Target, Fla cluster protein FlaD from an unclassified Halorubrum: MSPDTRRDDGDRRSLEGAARSAAFTELLQRQRGSRGSVGGGDDGRPYLPAVPAAPNAEHEIGEWLGSLVDVGGHFRTRDALAYYAEVGWIAPDVADALGRRLPGFDAPEDDRPFTPADHRLSLVSVVRLAAYTADRR

Starting binder, a 119-residue nanobody, numbered sequentially rather than by an antibody scheme: QVQLVESGGGLVQAGGTLKLSCAASGSLSSLVAMAWYRQAPGKQRELVASIFDDDGTIYADSVKGRFTISKDNAENTLYLRMNSLKPEDTAVYYCKAVRIPDLELYQYWGQGTQVTVSS

Structure prediction before any mutation:
């Protein structure tokens, strides 16, 4: 129990938001803690080591980030990208680069916490973008 | 688990055509991508082409216009049609599959099939 105030929503939005819900956090920690147990010998993290430069990749990045902002707004999306970097889906400098693009998207009228299904779509987007970088690490 | 078996490799003259197949079996739910990679002697493994569950495709610049990736979902088979083959296409070609069942990414590789293009 890291925070000592379990119902403090102000700090929890940065720490316990949809991207960091207890269920999602436990699943992602399992990914980090047991990465060797499944033995994908060349499953190498980060899955997306660099921001691809291809024109089609730029379109896919825009679609992905736009969909995240439409669902969770700018703050939750920035937090999600940071968390994806922490668990090895994207490199830290990729998270920083993508985060710098977020002001280019309009704030949604309504937003909500991310669900596991939303994060699955992010991982699918990571897989698609990694194909543009070609080689494994 | 997922098993991938490549076939269709061989020796071919420059300018020739080959069609590779990759038969997938096992636990195929939640597949999001299949791909062909290749590795030439002394080089790193590189992407040749990917196809996604929405039928979107990506090709390496070196093979665009010459190679075509396709899949048959009923037969769980991935194909690579290779036209206008060049000696630099000589490599072991690997099939890859990617699954995301529960926010976990699983990658599977075939054992590879040799393609040799002679001049």

The site was largely helical, with FlaD L123, V124, V127, A131 and Y132 offering packing surfaces beside the basic R120 and R128 and the loop residue Y47. The nanobody approached mainly through CDR3 (V98, I100, L103, L105) and CDR2 (F52, D54, I58). All structures and outcomes here were computed, and none was tested experimentally.

## Variant 1

L105F, in CDR3, was predicted to be strongly deleterious relative to the starting design. Leucine had packed against FlaD Y47, L123 and V127, and phenylalanine lost L123, suggesting that a rigid ring fitted this space poorly.

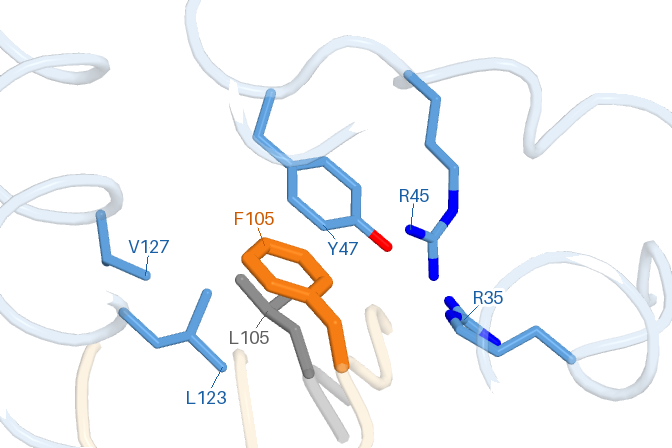
L105F near FlaD Y47, L123 and V127, with the old side chain in gray, the new one in orange and target residues in blue. In every panel, a dashed line is a polar contact in that particular model; only those that persist from model to model count as bonds in the text.

## Variant 2

With V32H in CDR1 and E104Q in CDR3, predicted affinity fell. Histidine firmed up marginal contacts with FlaD V124 and V127, and glutamine did likewise with FlaD Q31. These gains did not explain the decline, and the starting design remained the current lead.

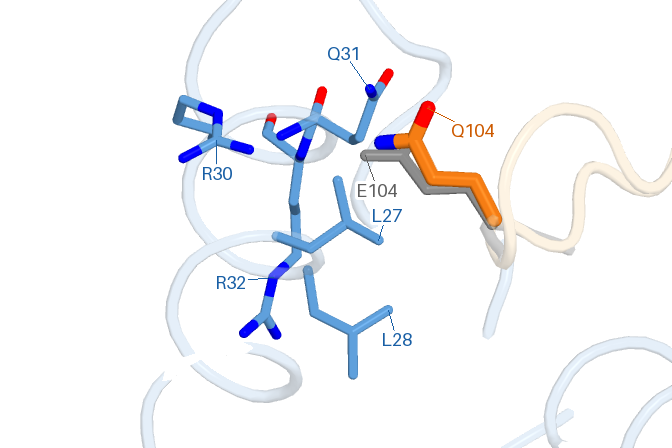
E104Q beside FlaD R30, Q31 and R32.

## Variant 3

A33G in CDR1 and F52L in CDR2 gave a much poorer predicted binder. Glycine lost a faint contact with FlaD V127. Leucine still lay against FlaD R128, but binder D54 lost its salt bridge to that arginine. The aromatic ring may have helped position R128, although neither mutation was tested alone.

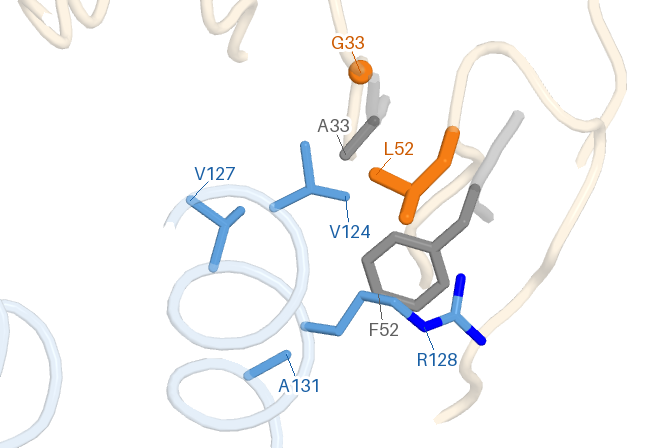
F52L and A33G near FlaD V127 and R128.

## Variant 4

Computed binding went down with I100L and L103I in CDR3. Position 100 lost FlaD V124, while position 103 gave up FlaD F24 and P116 and picked up R30. Binder D102 gained a salt bridge to FlaD R30, apparently too little to offset the altered packing.

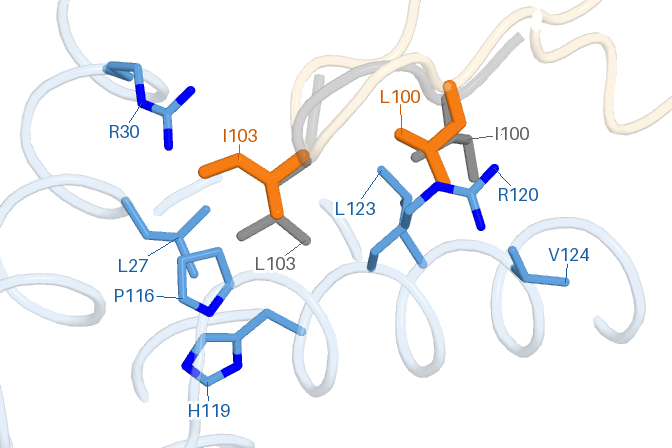
L103I and I100L among FlaD P116, H119, R120, L123 and V124.

## Variant 5

I100F alone lowered predicted affinity sharply. Isoleucine had nestled against FlaD R120, L123 and V124, with a backbone hydrogen bond to R120. The variant could not be docked reliably, so excess bulk was only a possible cause.

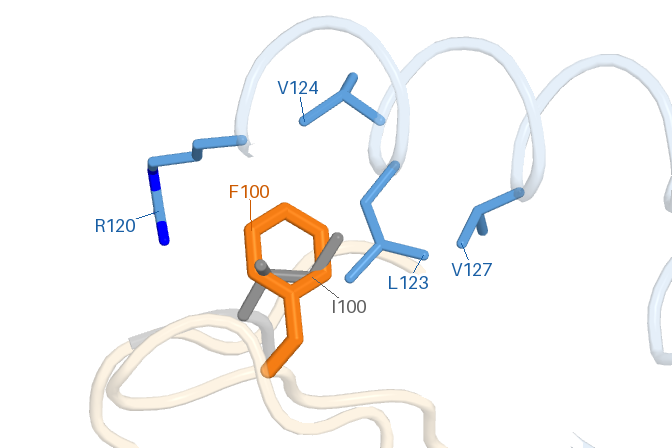
I100F with FlaD R120, L123 and V124.

## Variant 6

S30D in CDR1 and Q107E in CDR3 were together predicted to be beneficial. Serine had only grazed FlaD R120, whereas aspartate formed a salt bridge with it. Position 107, previously without a stable contact, paired with FlaD R137. Both acids plausibly complemented the basic surface, and this variant became the current lead.

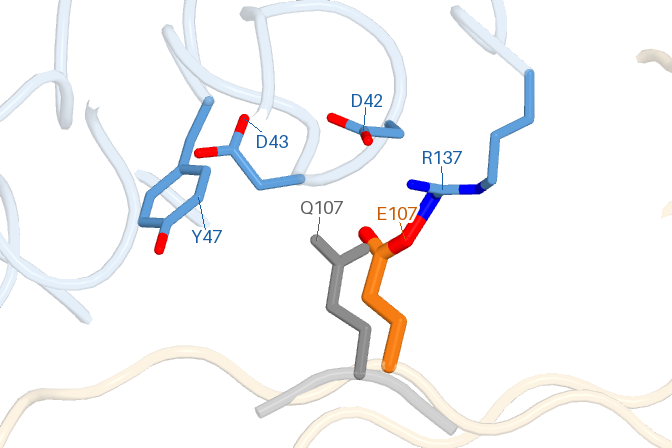
Q107E near FlaD Y47 and R137.

## Variant 7

Predicted affinity was far lower with D54T in CDR2 and L103P in CDR3. Threonine could not maintain the salt bridge to FlaD R128, although binder D53 took it over. Proline kept leucine's contacts with FlaD W89, H119 and R120, while binder V32 lost FlaD V127. Proline may have constrained the loop, but the contacts left the size of the drop unexplained.

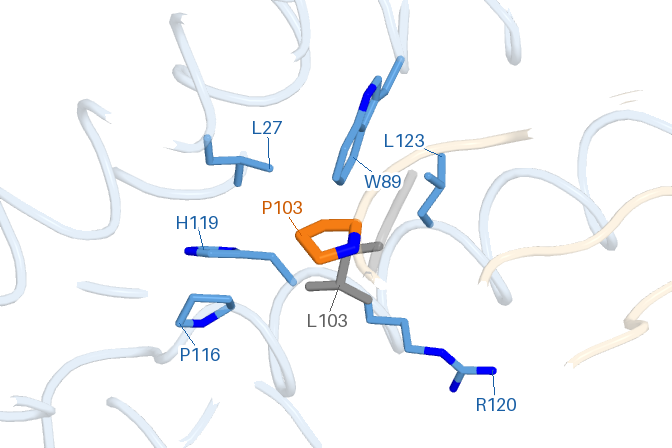
L103P near FlaD W89, H119 and R120, with the old binder overlaid on the new pose.

## Variant 8

Combining D30S, M34L, E104R and E107Q produced a poorer predicted binder. The two reversions removed the salt bridges to FlaD R120 and R137. Position 104 exchanged a salt bridge with FlaD R35 for an unfavorable approach to FlaD R45, and position 34 stayed out of contact. Making the binder more positive probably worked against this arginine-rich target.

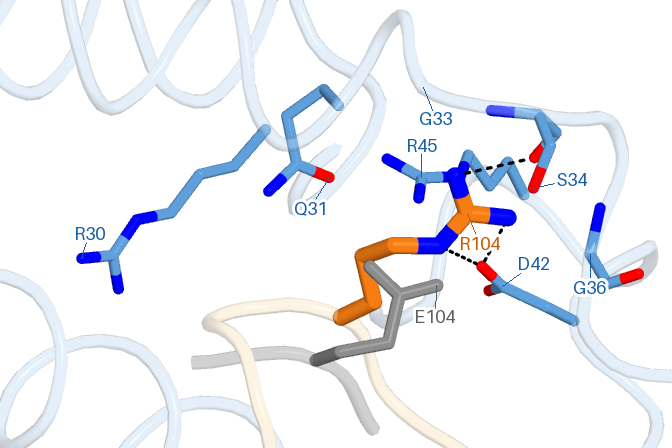
E104R near FlaD Q31, D42 and R45.

## Variant 9

F52L with I100L was predicted to be highly deleterious. The original residues had rested on FlaD R128 and on R120 and L123, respectively. No dependable pose emerged to explain the result, though each mutation had already appeared in an unfavorable pair.

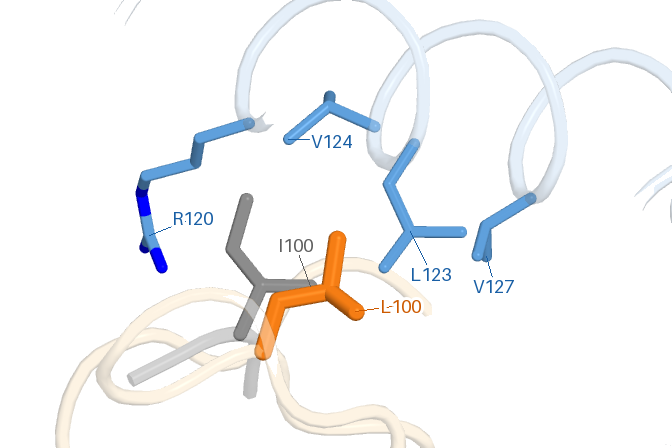
I100L with FlaD R120, L123 and V124.

## Variant 10

Predicted affinity rose with L105I. In the current lead, leucine packed only against FlaD Y47, whereas isoleucine also reached L123. Binder L103 gained L123 as well, and binder E107 packed against and hydrogen-bonded to FlaD Y47. Branching nearer the backbone seemed to seat CDR3 better, and the mutation was carried forward.

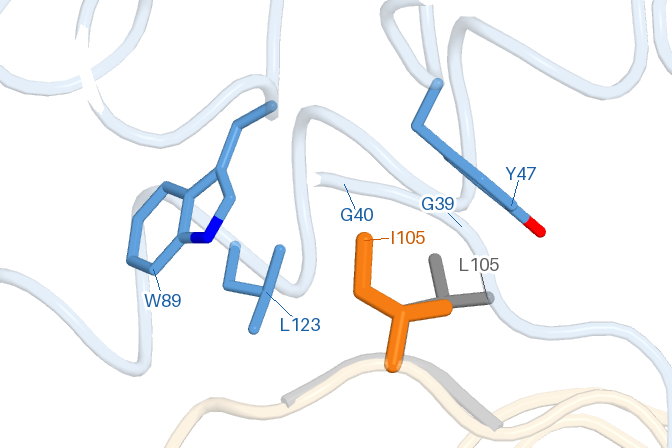
L105I near FlaD Y47, W89 and L123, with the old binder overlaid on the new pose.

## Variant 11

I100F, now on the updated lead, sent computed binding far down. Phenylalanine kept FlaD R120 and L123 and added V124, but binder L103 lost L123. The larger ring may have disturbed neighboring packing despite touching more of the target itself.

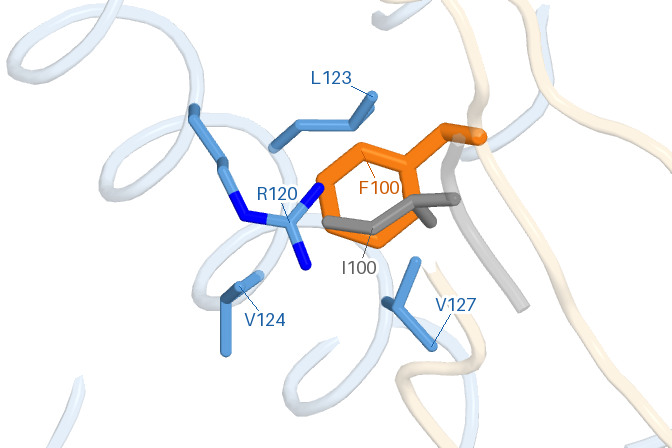
I100F against FlaD R120, L123 and V124.

## Variant 12

The CDR3 mutations I100Q, E104R, E107L and Y108R made a far poorer predicted binder. Glutamine retained position 100's packing and hydrogen-bonded to the FlaD R120 backbone, but leucine at 107 could not hydrogen-bond to FlaD Y47. Neither new arginine made a firm contact, binder L103 lost FlaD L123, and binder R45 approached FlaD R137. Added positive charge and disturbed packing could both have contributed.

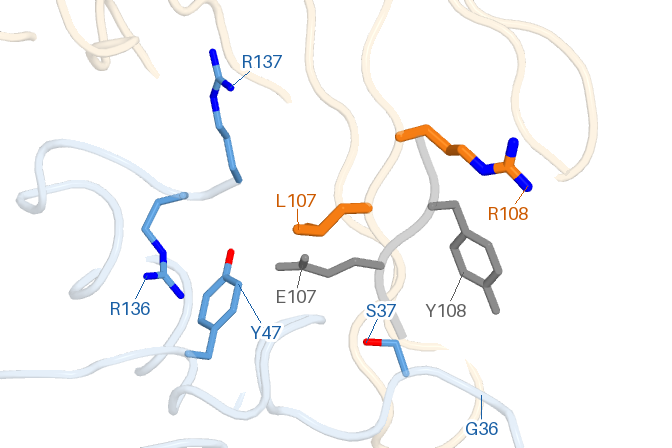
E107L and Y108R near FlaD S37, Y47 and R137.

## Variant 13

Predicted affinity fell steeply with I100Y, L103F, I105T and Y106K. The first three replaced aliphatic residues that all packed against FlaD L123, while Y106 had no stable contact. The complex was not modelled with confidence, so disruption of that hydrophobic cluster remained an inference.

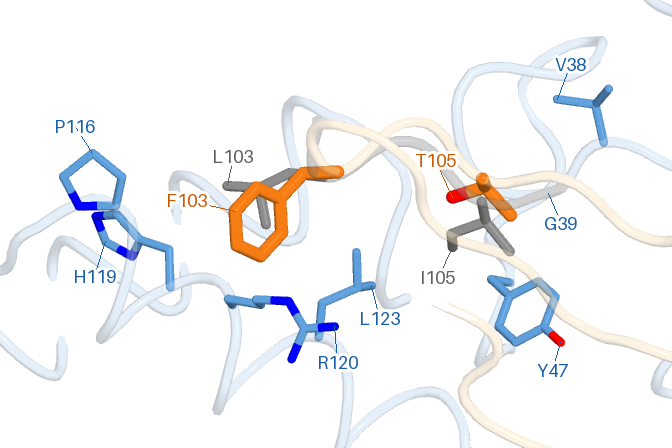
L103F and I105T near FlaD Y47, H119 and L123, with the variant overlaid on the earlier design's pose.

## Variant 14

D30S, I58L, I105P and Y106S were jointly predicted to be very deleterious. Serine at 30 gave up the salt bridge to FlaD R120. Leucine at 58 added FlaD A131 to Y132, proline kept FlaD Y47 and L123, and position 106 remained uninvolved. The lost charge pair and a proline-restricted CDR3 were both plausible causes.

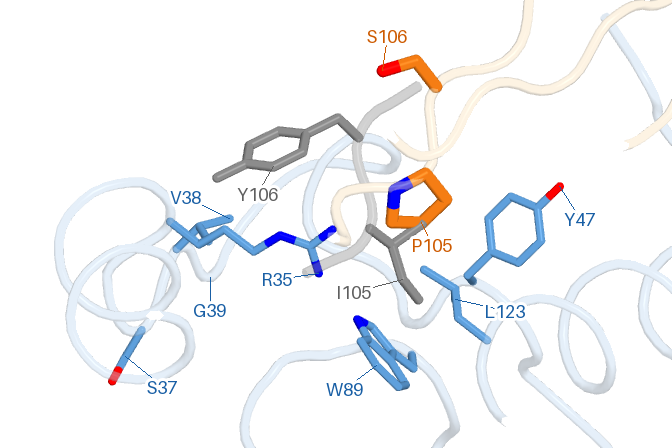
I105P and Y106S near FlaD Y47, W89 and L123.

## Variant 15

Computed binding went up with A33Q and M34L in CDR1 plus D53E and G56S in CDR2. Glutamine packed against FlaD V127, which alanine had only brushed. The longer acid at 53 reached FlaD R120, and serine hydrogen-bonded to FlaD R128, where neither predecessor had held a contact. Position 34 still had no target partner. All four were carried forward, with their separate contributions unresolved.

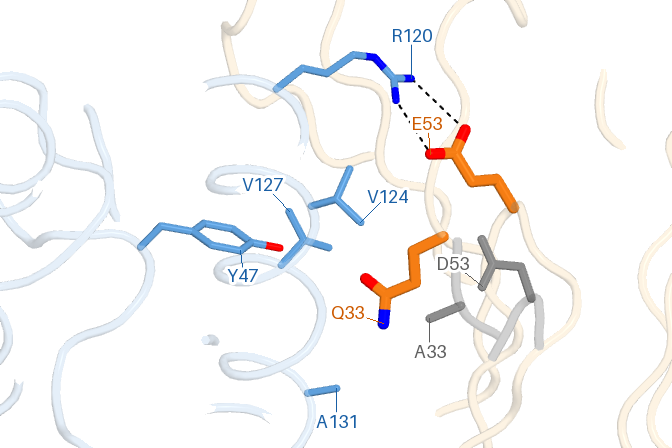
A33Q and D53E near FlaD R120, V124 and V127.

## Variant 16

With S56L, D102G, E104L and I105P, predicted affinity was much lower. Leucine at 56 could not keep the hydrogen bond to FlaD R128. Glycine at 102 made only faint contacts, leucine at 104 packed against FlaD L28, Q31 and R32, and proline retained FlaD Y47 and L123. The binder shifted, its D30 and E53 lost FlaD R120, and its L103 lost FlaD L123, losses that probably outweighed the new packing.

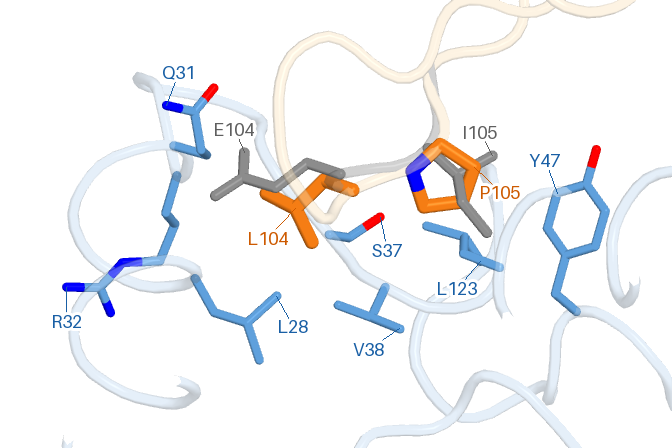
E104L and I105P near FlaD L28, Q31, Y47 and L123, with the old binder overlaid on the new pose.

## Variant 17

E53G was predicted to be neutral, and the current lead was retained. The salt bridge from position 53 to FlaD R120 disappeared, while binder D102 gained one with FlaD R30. The bridge from E53 was therefore apparently dispensable, or its loss was compensated.

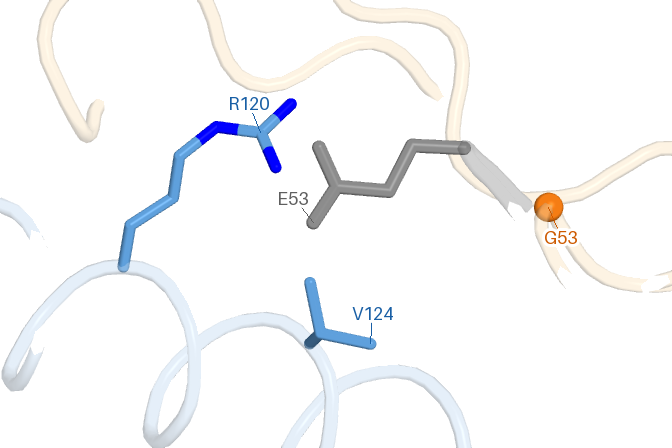
E53G near FlaD R120 and V124.

## Overall outcome

Variant 15 was the best design, carrying S30D, A33Q, M34L, D53E, G56S, L105I and Q107E. Its interface was modelled with confidence, and its predicted affinity was far higher than that of the starting nanobody.

Final sequence: QVQLVESGGGLVQAGGTLKLSCAASGSLSDLVQLAWYRQAPGKQRELVASIFEDDSTIYADSVKGRFTISKDNAENTLYLRMNSLKPEDTAVYYCKAVRIPDLEIYEYWGQGTQVTVSS

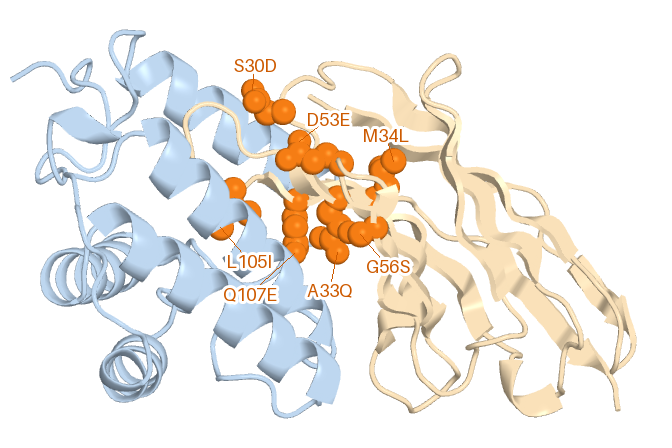
The final complex, with FlaD in pale blue, the binder in pale orange and side chains that differ from the start as orange spheres.

The predictions favored an aliphatic CDR3 cluster around FlaD L123, formed by binder I100, L103 and I105. Isoleucine was preferred at 105, and every variant that altered 100 or 103 fared worse. Binder V32, Q33 and V98 covered FlaD V127, while binder L47 and I58 met FlaD A131 and Y132.

Around this core, the predictions favored acidic and polar side chains: binder D30 paired with FlaD R120, E107 hydrogen-bonded to FlaD Y47, and S56 to FlaD R128, with the aromatic F52 against that same arginine. These preferences came from combined mutations, and the acid at 53 appeared optional.

The clearest substitution to avoid was phenylalanine at 100 or 105. Variants that put proline in CDR3, added positive charge there, removed D30 or replaced F52 with leucine were also poorer predicted binders, though always alongside other mutations.